# Substitutions in a minibinder against a four-helix bundle copper-binding protein

The target is a four-helix bundle copper-binding protein from Bacteroidota.

Target sequence: MKSEKTNKLEHELVKCMTACETCATLCLQEDDVKKMARCIMVLRDCSDICMLTAKFVGRSSEHAKHVMKECIEICRICAEETGKFETDHCQHCSAICKECVEACETWMQTK

Starting binder: YREEIIEMKEEFEEDLDENIDMNYEILEEFSDDDEIADMPEEMIESLYEKKRFMNRFFYRELRNA

Here is the predicted structure of the unmutated complex.
Amino acid sequence: MKSEKTNKLEHELVKCMTACETCATLCLQEDDVKKMARCIMVLRDCSDICMLTAKFVGRSSEHAKHVMKECIEICRICAEETGKFETDHCQHCSAICKECVEACETWMQTK
Amino acid sequence: YREEIIEMKEEFEEDLDENIDMNYEILEEFSDDDEIADMPEEMIESLYEKKRFMNRFFYRELRNA
Repeated sequence: MKSEKTNKLEHELVKCMTACETCATLCLQEDDVKKMARCIMVLRDCSDICMLTAKFVGRSSEHAKHVMKECIEICRICAEETGKFETDHCQHCSAICKECVEACETWMQTK
Repeated sequence: YREEIIEMKEEFEEDLDENIDMNYEILEEFSDDDEIADMPEEMIESLYEKKRFMNRFFYRELRNA
């Protein structure tokens, strides 16, 4: 049976995964999509690492802590990158990424 | 608790389905522009992969709840 902190973490990872995909798609619809190229790449990386991390945590992989460290770094970069842009979708995603980092850090502290 | 998981599942599925639809619309608009023409197709592939992951994730959550 998984702990409450692990369940909350997994829900935050899935939320961040989905939010990053949505933000990336909305960036593709911006008038100056070329300006958003790096942001889109960062968002796609963040979404993918969140999914992988959720898988590793969910099956109690011995490598979950290593993957989590990468997830924290990538999610911090994503929050910083999206935070540069004033659009609602970037600001919204930035906030979700920050909440995800906090959940990941909390999970790491219980190890 | 079980009801909260079902609501979360439905919300995420709706978001992913809407996102897939949006990328098909973008693909239609960008079919003549090669600079980013492959991006909507890559996003659609990624979204389907994540939809499959979400389905398995929530089935496990509901079974254990």

All structures and binding outcomes here are computed, not measured, and may be mistaken.

1. The first variant applies M8V+M43Y to the starting binder, the initial template. Met8, in helix 1, touches target His11, while Met43, in helix 2, rests against target Ala24 and Arg44. By the model, the variant is far less likely to bind, and no reliable complex emerges. A rigid tyrosine may fit poorly where methionine can bend, although either substitution could be responsible.

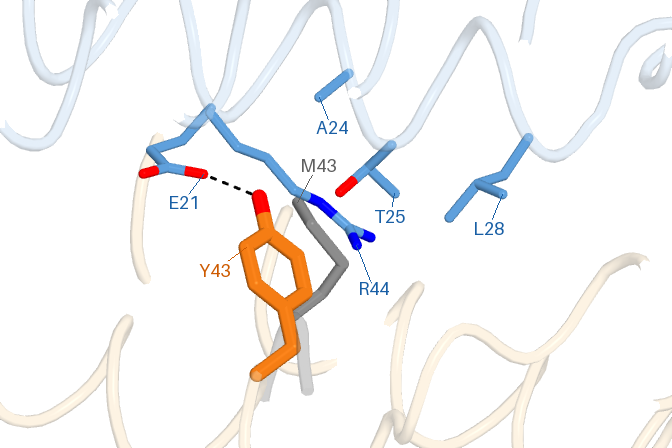
M43Y, with the old side chain gray, the new one orange, and target residues including Ala24 and Arg44 blue. Only one of the repeated predictions is pictured each time, with dashes for its possible hydrogen bonds; the discussion ignores those that don't recur across predictions.

2. In L16I+K50S, helix 1 Leu16 starts against target Thr18. Lys50, in helix 2, forms salt bridges with target Glu21 and Asp48, hydrogen-bonds to Ser47 and touches Met17 and Met51. The variant roughly matches the template in silico and is not kept. Ile16 has no stable contact, and Ser50 hydrogen-bonds to target Glu21 while binder Ser46 loses its bond there. The new polar contact may partly compensate for the lysine.

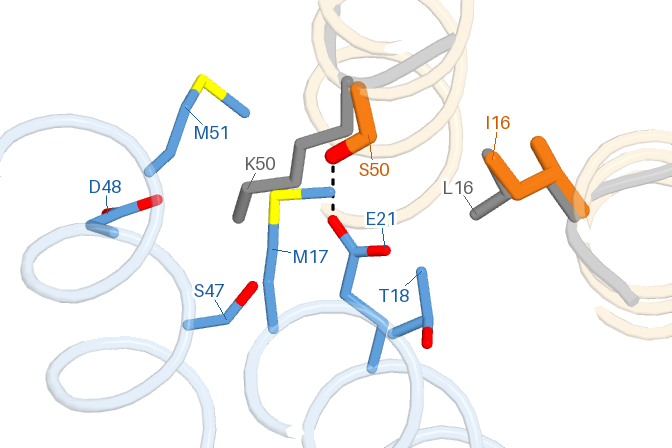
L16I+K50S near target Thr18, Glu21 and Asp48.

3. Y1L+L47M+K50P changes the binder's terminal Tyr1, which grazes target Asn7, along with Leu47 and Lys50, which both meet target Glu21 from helix 2. It underperforms badly in silico, with no dependable binding geometry. Proline is a plausible cause because it disrupts helices and cannot bond to Glu21, but its effect is not isolated.

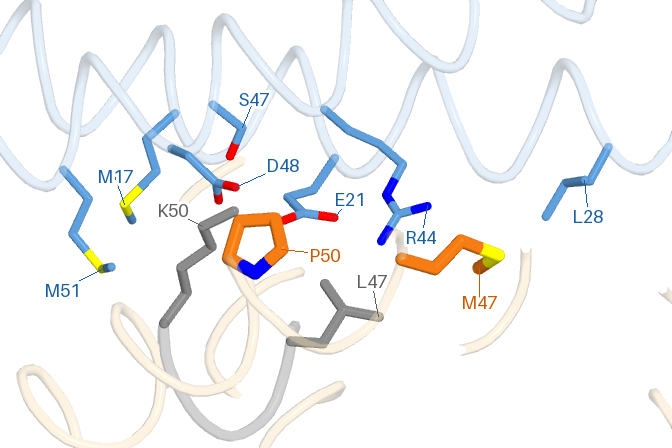
L47M and K50P, overlaid on the template's pose, near target Met17, Glu21 and Asp48.

4. N19L+M39T replaces Asn19 of helix 1, hydrogen-bonded to target Thr25 and the Glu21 backbone, and Met39 of helix 2, lying against target Leu28, Ile40 and Arg44. The pair outperforms in silico and becomes the template. Leu19 contacts target Glu21, Thr22 and Thr25, Thr39 retains target Leu28, and binder Ile26 now reaches it too. Leucine may be cheaper to bury than an amide, though the gain could come from either site.

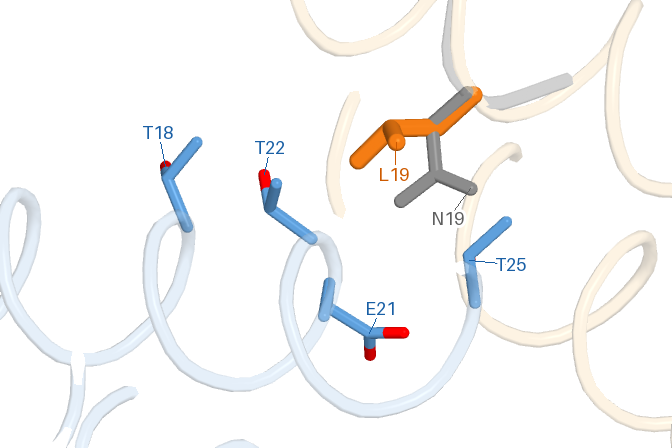
N19L beside target Glu21, Thr22 and Thr25.

5. M43L alters the helix 2 methionine that covers target Ala24 and Arg44. The model finds binding about as likely as before, so the template stays. Leucine keeps both partners, suggesting that another aliphatic side chain of similar size can do the same job.

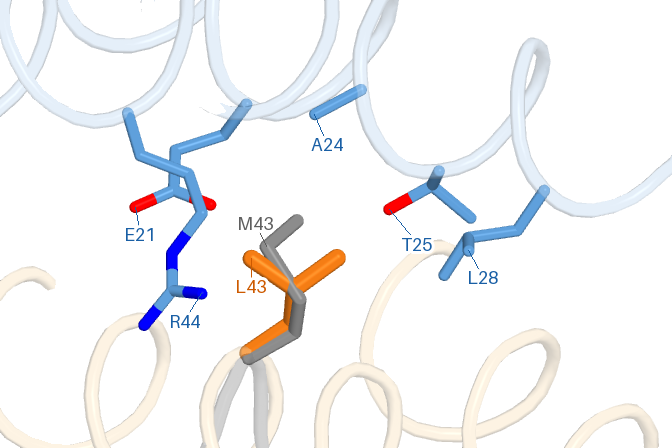
M43L beside target Ala24 and Arg44.

6. I26Q+M54Y exchanges helix 1 Ile26, which touches target Leu28 and Gln29, and helix 2 Met54, which touches target Val14 and Met17. In silico, it underperforms by a wide margin. Of those target partners, Gln26 keeps only Gln29 and Tyr54 only Val14. Reduced hydrophobic packing, or an awkward fit of the ring, may contribute.

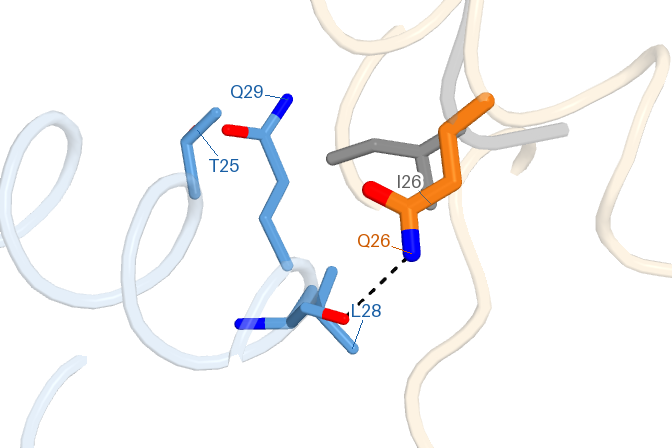
I26Q with target Thr25, Leu28 and Gln29.

7. F30Y adds a hydroxyl to a helix 1 ring that only brushes target Leu28 and Val33. Performance in silico is essentially unchanged, and Phe30 remains. Tyr30 hydrogen-bonds to the backbone of target Leu28, perhaps only repaying the cost of taking its hydroxyl out of water.

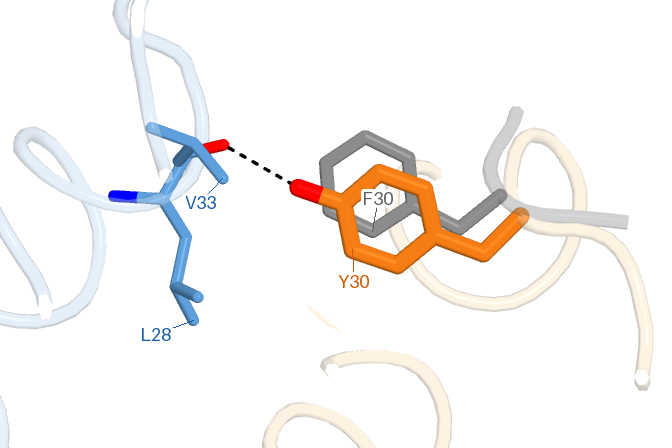
F30Y next to target Leu28 and Val33.

8. E49Q+K50F changes neighbors in helix 2: Glu49 leans on target Met51, and Lys50 pairs with target Glu21 and Asp48. This variant is less likely to bind, by the model. Gln49 hardly reaches Met51, while Phe50 keeps the lysine's packing partners without its salt bridges or hydrogen bond. Covering an acidic patch with a nonpolar ring is a likely cost.

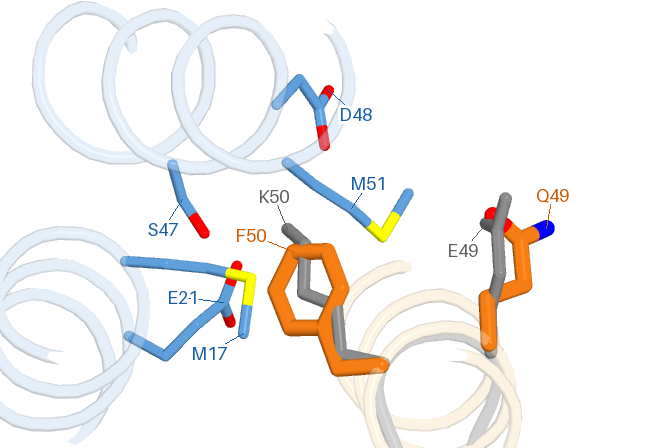
E49Q+K50F facing target Glu21, Asp48 and Met51.

9. E49M puts a hydrophobic chain in place of the binder glutamate beside target Met51. It comes out about level with the template in silico and is set aside. Met49 makes the same contact, so the charge here seems to matter little.

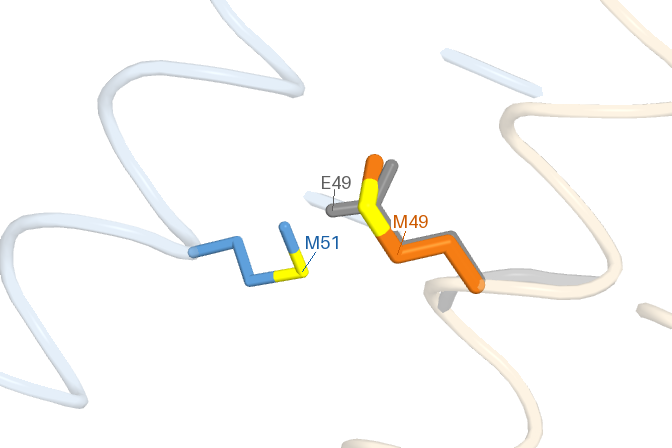
E49M alongside target Met51.

10. K50L alone replaces the binder lysine that bonds to target Glu21, Ser47 and Asp48. The model rates it less likely to bind. Leu50 touches only target Met17 and Met51, and binder Ser46 loses its bond to Glu21. Variant 2 tolerates that loss, possibly because Ser50 gives the glutamate a polar partner, which leucine cannot.

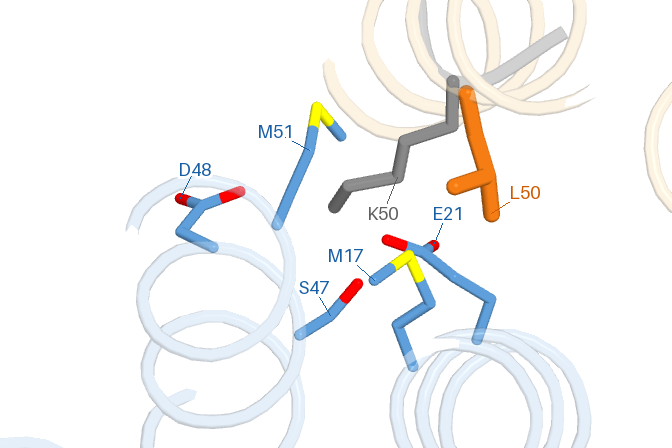
K50L among target Met17, Glu21, Asp48 and Met51.

11. I26N places a short amide in helix 1, where isoleucine lies against target Leu28 and Gln29. The variant is more likely to bind, by the model, and is the new template. Asn26 still touches Leu28 and hydrogen-bonds to target Gln29 and the Thr25 backbone. Binder Asp33 also gains a salt bridge to target Lys34. Asparagine seems to have a suitable reach for bonds that the longer glutamine of variant 6 does not make.

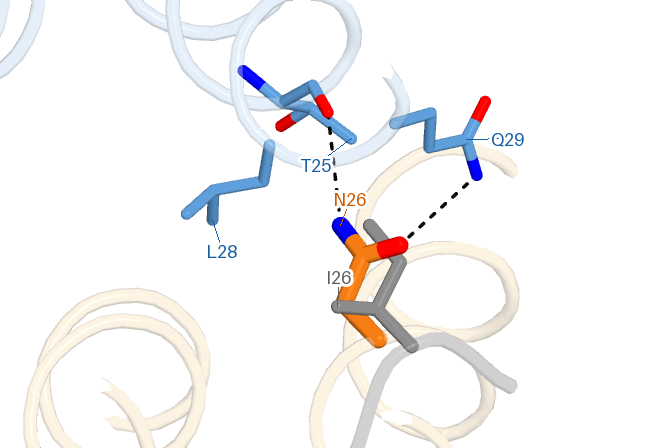
I26N with target Thr25, Leu28 and Gln29.

12. N23S+K50W+R60L spans both helices. Asn23 hydrogen-bonds to target Thr25, Lys50 bridges target Glu21 and Asp48, and Arg60 bonds to the target's Gly58 backbone while close to its like-charged Lys2. The combination greatly underperforms in silico and cannot be placed with confidence. Tryptophan probably suits the acidic patch poorly, but the other substitutions may also cost hydrogen bonds.

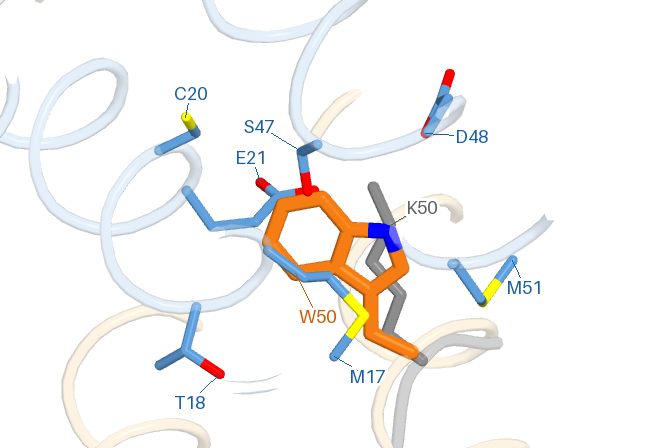
K50W, overlaid on the template's pose, near target Met17, Glu21 and Asp48.

13. L16G+I36V shortens Leu16 in helix 1, now only skimming target Thr18, and Ile36 in helix 2, which contacts target Val33 and Lys34. Binding is far less likely, by the model, and no clear arrangement is found. These modest contacts hardly explain so large a drop; glycine may instead destabilize helix 1.

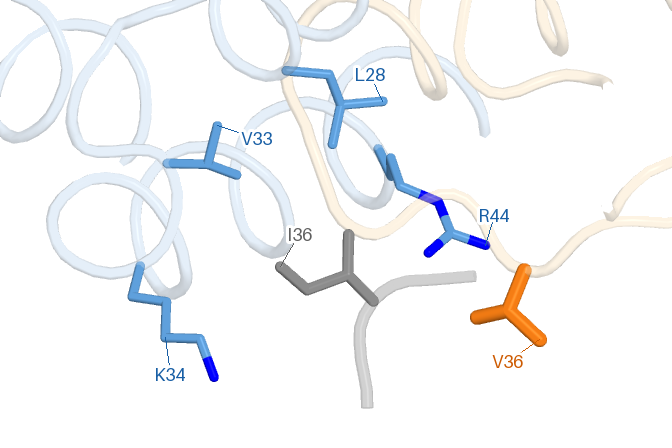
I36V, overlaid on the template's pose, near target Val33 and Lys34.

14. I36L moves the branch point of the binder side chain next to target Val33 and Lys34. It makes no appreciable difference in silico and is not adopted. Leu36 touches target Leu28, Val33 and Ala37, but binder Asp33 and Glu35 lose their salt bridges to target Lys34. The gains and losses may cancel.

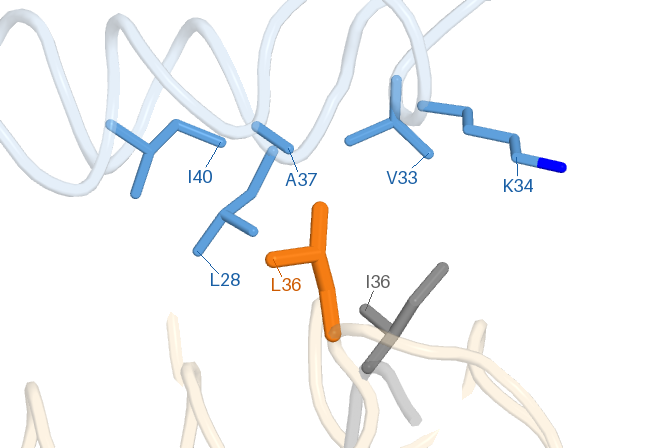
I36L among target Leu28, Val33, Lys34 and Ala37.

15. E25Q+K50Q+F53L alters helix 1 Glu25, in faint contact with target Gln29, plus the salt-bridging Lys50 and nearby Phe53 in helix 2. That ring spans target Val14, Met17, Met51 and Lys55. The variant underperforms severely in silico, leaving its placement uncertain. Removing the charge pairs and a broad hydrophobic contact together may be too much.

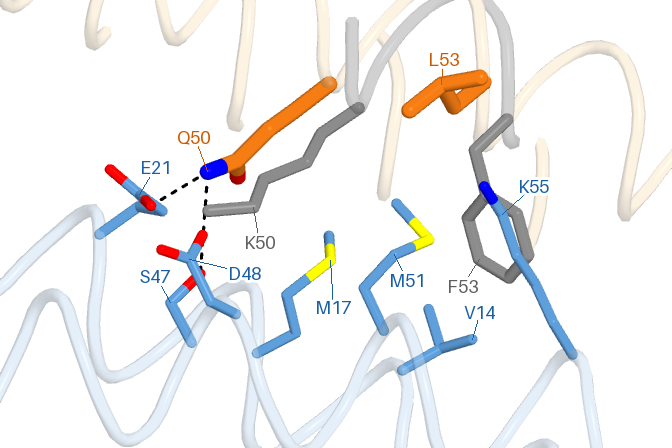
K50Q and F53L near target Val14, Met17, Glu21 and Met51.

16. N26F+I36L+K50G replaces binder Asn26, bonded to target Thr25 and Gln29; Ile36, against target Val33 and Lys34; and Lys50, paired with target Glu21 and Asp48. By the model, it is much less likely to bind. Phe26 packs without hydrogen bonds, Leu36 keeps both partners, and Gly50 scarcely reaches target Met17 and Met51. Since I36L alone is neutral, lost polar bonds and a glycine-loosened helix are the likelier causes.

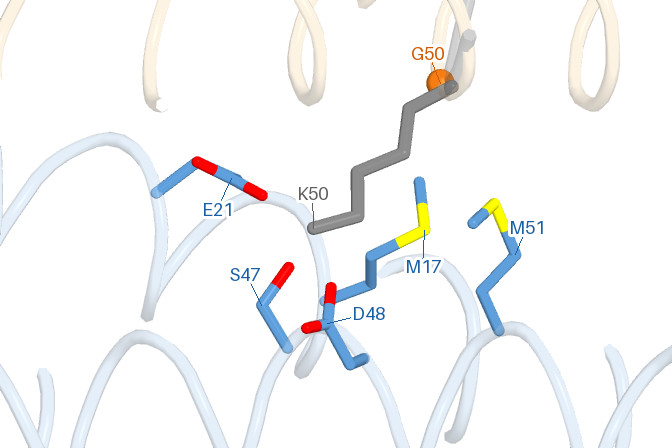
K50G opposite target Met17, Glu21, Asp48 and Met51.

17. F12H+N23Y+M54W involves helix 1 Phe12, lying across target Val14, Lys15 and Thr18; Asn23, bonded to target Thr25; and helix 2 Met54, against target Val14 and Met17. It underperforms heavily in silico and yields no trustworthy complex. Larger rings at 23 and 54 could crowd the interface, and histidine is less hydrophobic than phenylalanine, but these effects cannot be separated.

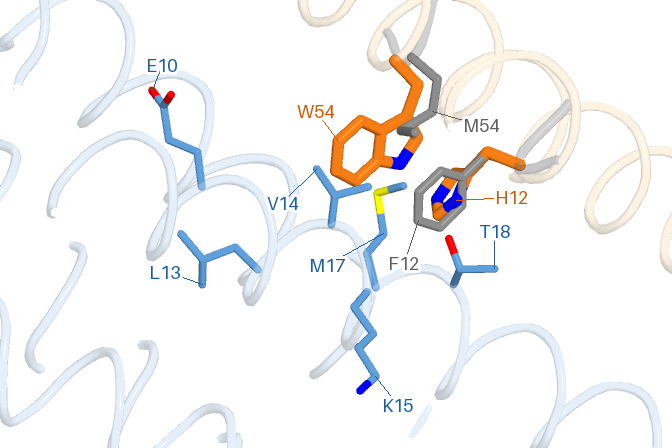
F12H and M54W, overlaid on the template's pose, near target Val14, Met17 and Thr18.

18. F12Y+E29K+M54V again changes binder Phe12 and Met54, both against target Val14, along with helix 1 Glu29, which has no consistent partner. It outperforms the template in silico and replaces it. Tyr12 keeps the old ring's contacts, and Lys29 hydrogen-bonds to the backbone of target Leu28 and Glu30. Val54 makes little contact, while binder Phe53 and Phe58 gain target Ala54 and His11, respectively. Lysine may cap the end of a target helix, and valine may let nearby rings settle closer, though neither is tested alone.

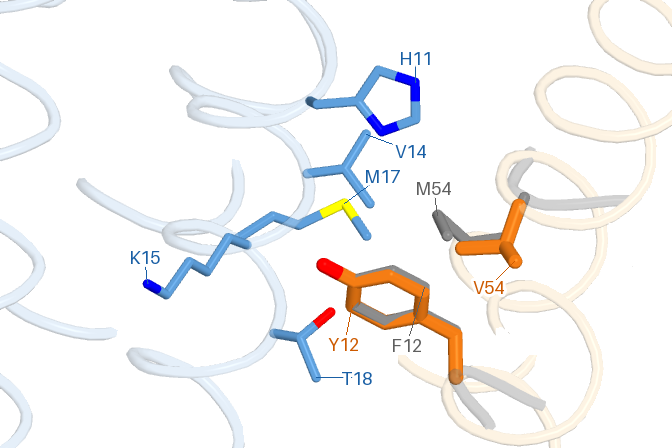
F12Y and M54V near target His11, Val14, Met17 and Thr18.

Variant 18 is the best design overall. It carries F12Y+N19L+I26N+E29K+M39T+M54V and is, by the model, far more likely to bind than the starting binder.

Final sequence: YREEIIEMKEEYEEDLDELIDMNYENLEKFSDDDEIADTPEEMIESLYEKKRFVNRFFYRELRNA

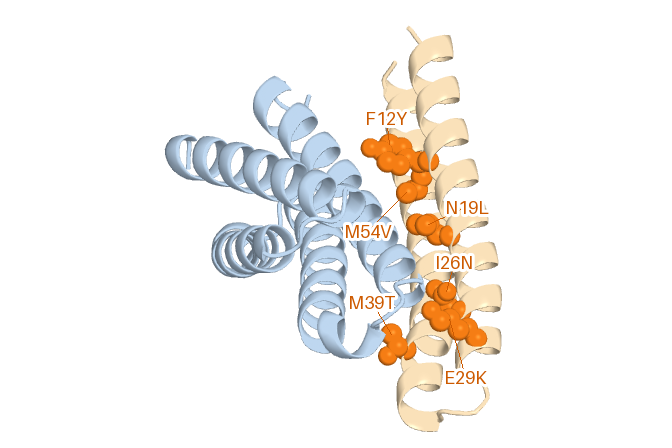
The final complex, with the target pale blue, the binder pale orange and side chains that differ from the start as orange spheres.

Against this target, the predictions favor a first helix that combines packing with hydrogen bonds. An aromatic residue at 12 covers target Val14, Lys15 and Thr18, and leucine at 19 meets target Thr22 and Thr25. Asparagines at 23 and 26 and lysine at 29 bond along the target from Thr25 to Glu30. Among the retained substitutions, only I26N shows a predicted benefit on its own.

On helix 2, they favor methionine or leucine at 43 against target Ala24 and Arg44, and a polar partner for target Glu21 at 50. Lysine there also reaches target Asp48, although serine appears tolerated. Phenylalanines at 53 and 57 cover the hydrophobic surface around target Val14, while position 49 seems permissive.

The predictions argue against nonpolar residues at binder position 50. Less certainly, because the evidence comes from combined substitutions, they also disfavor large rings at 23, 43 or 54, and glycine or proline within either helix.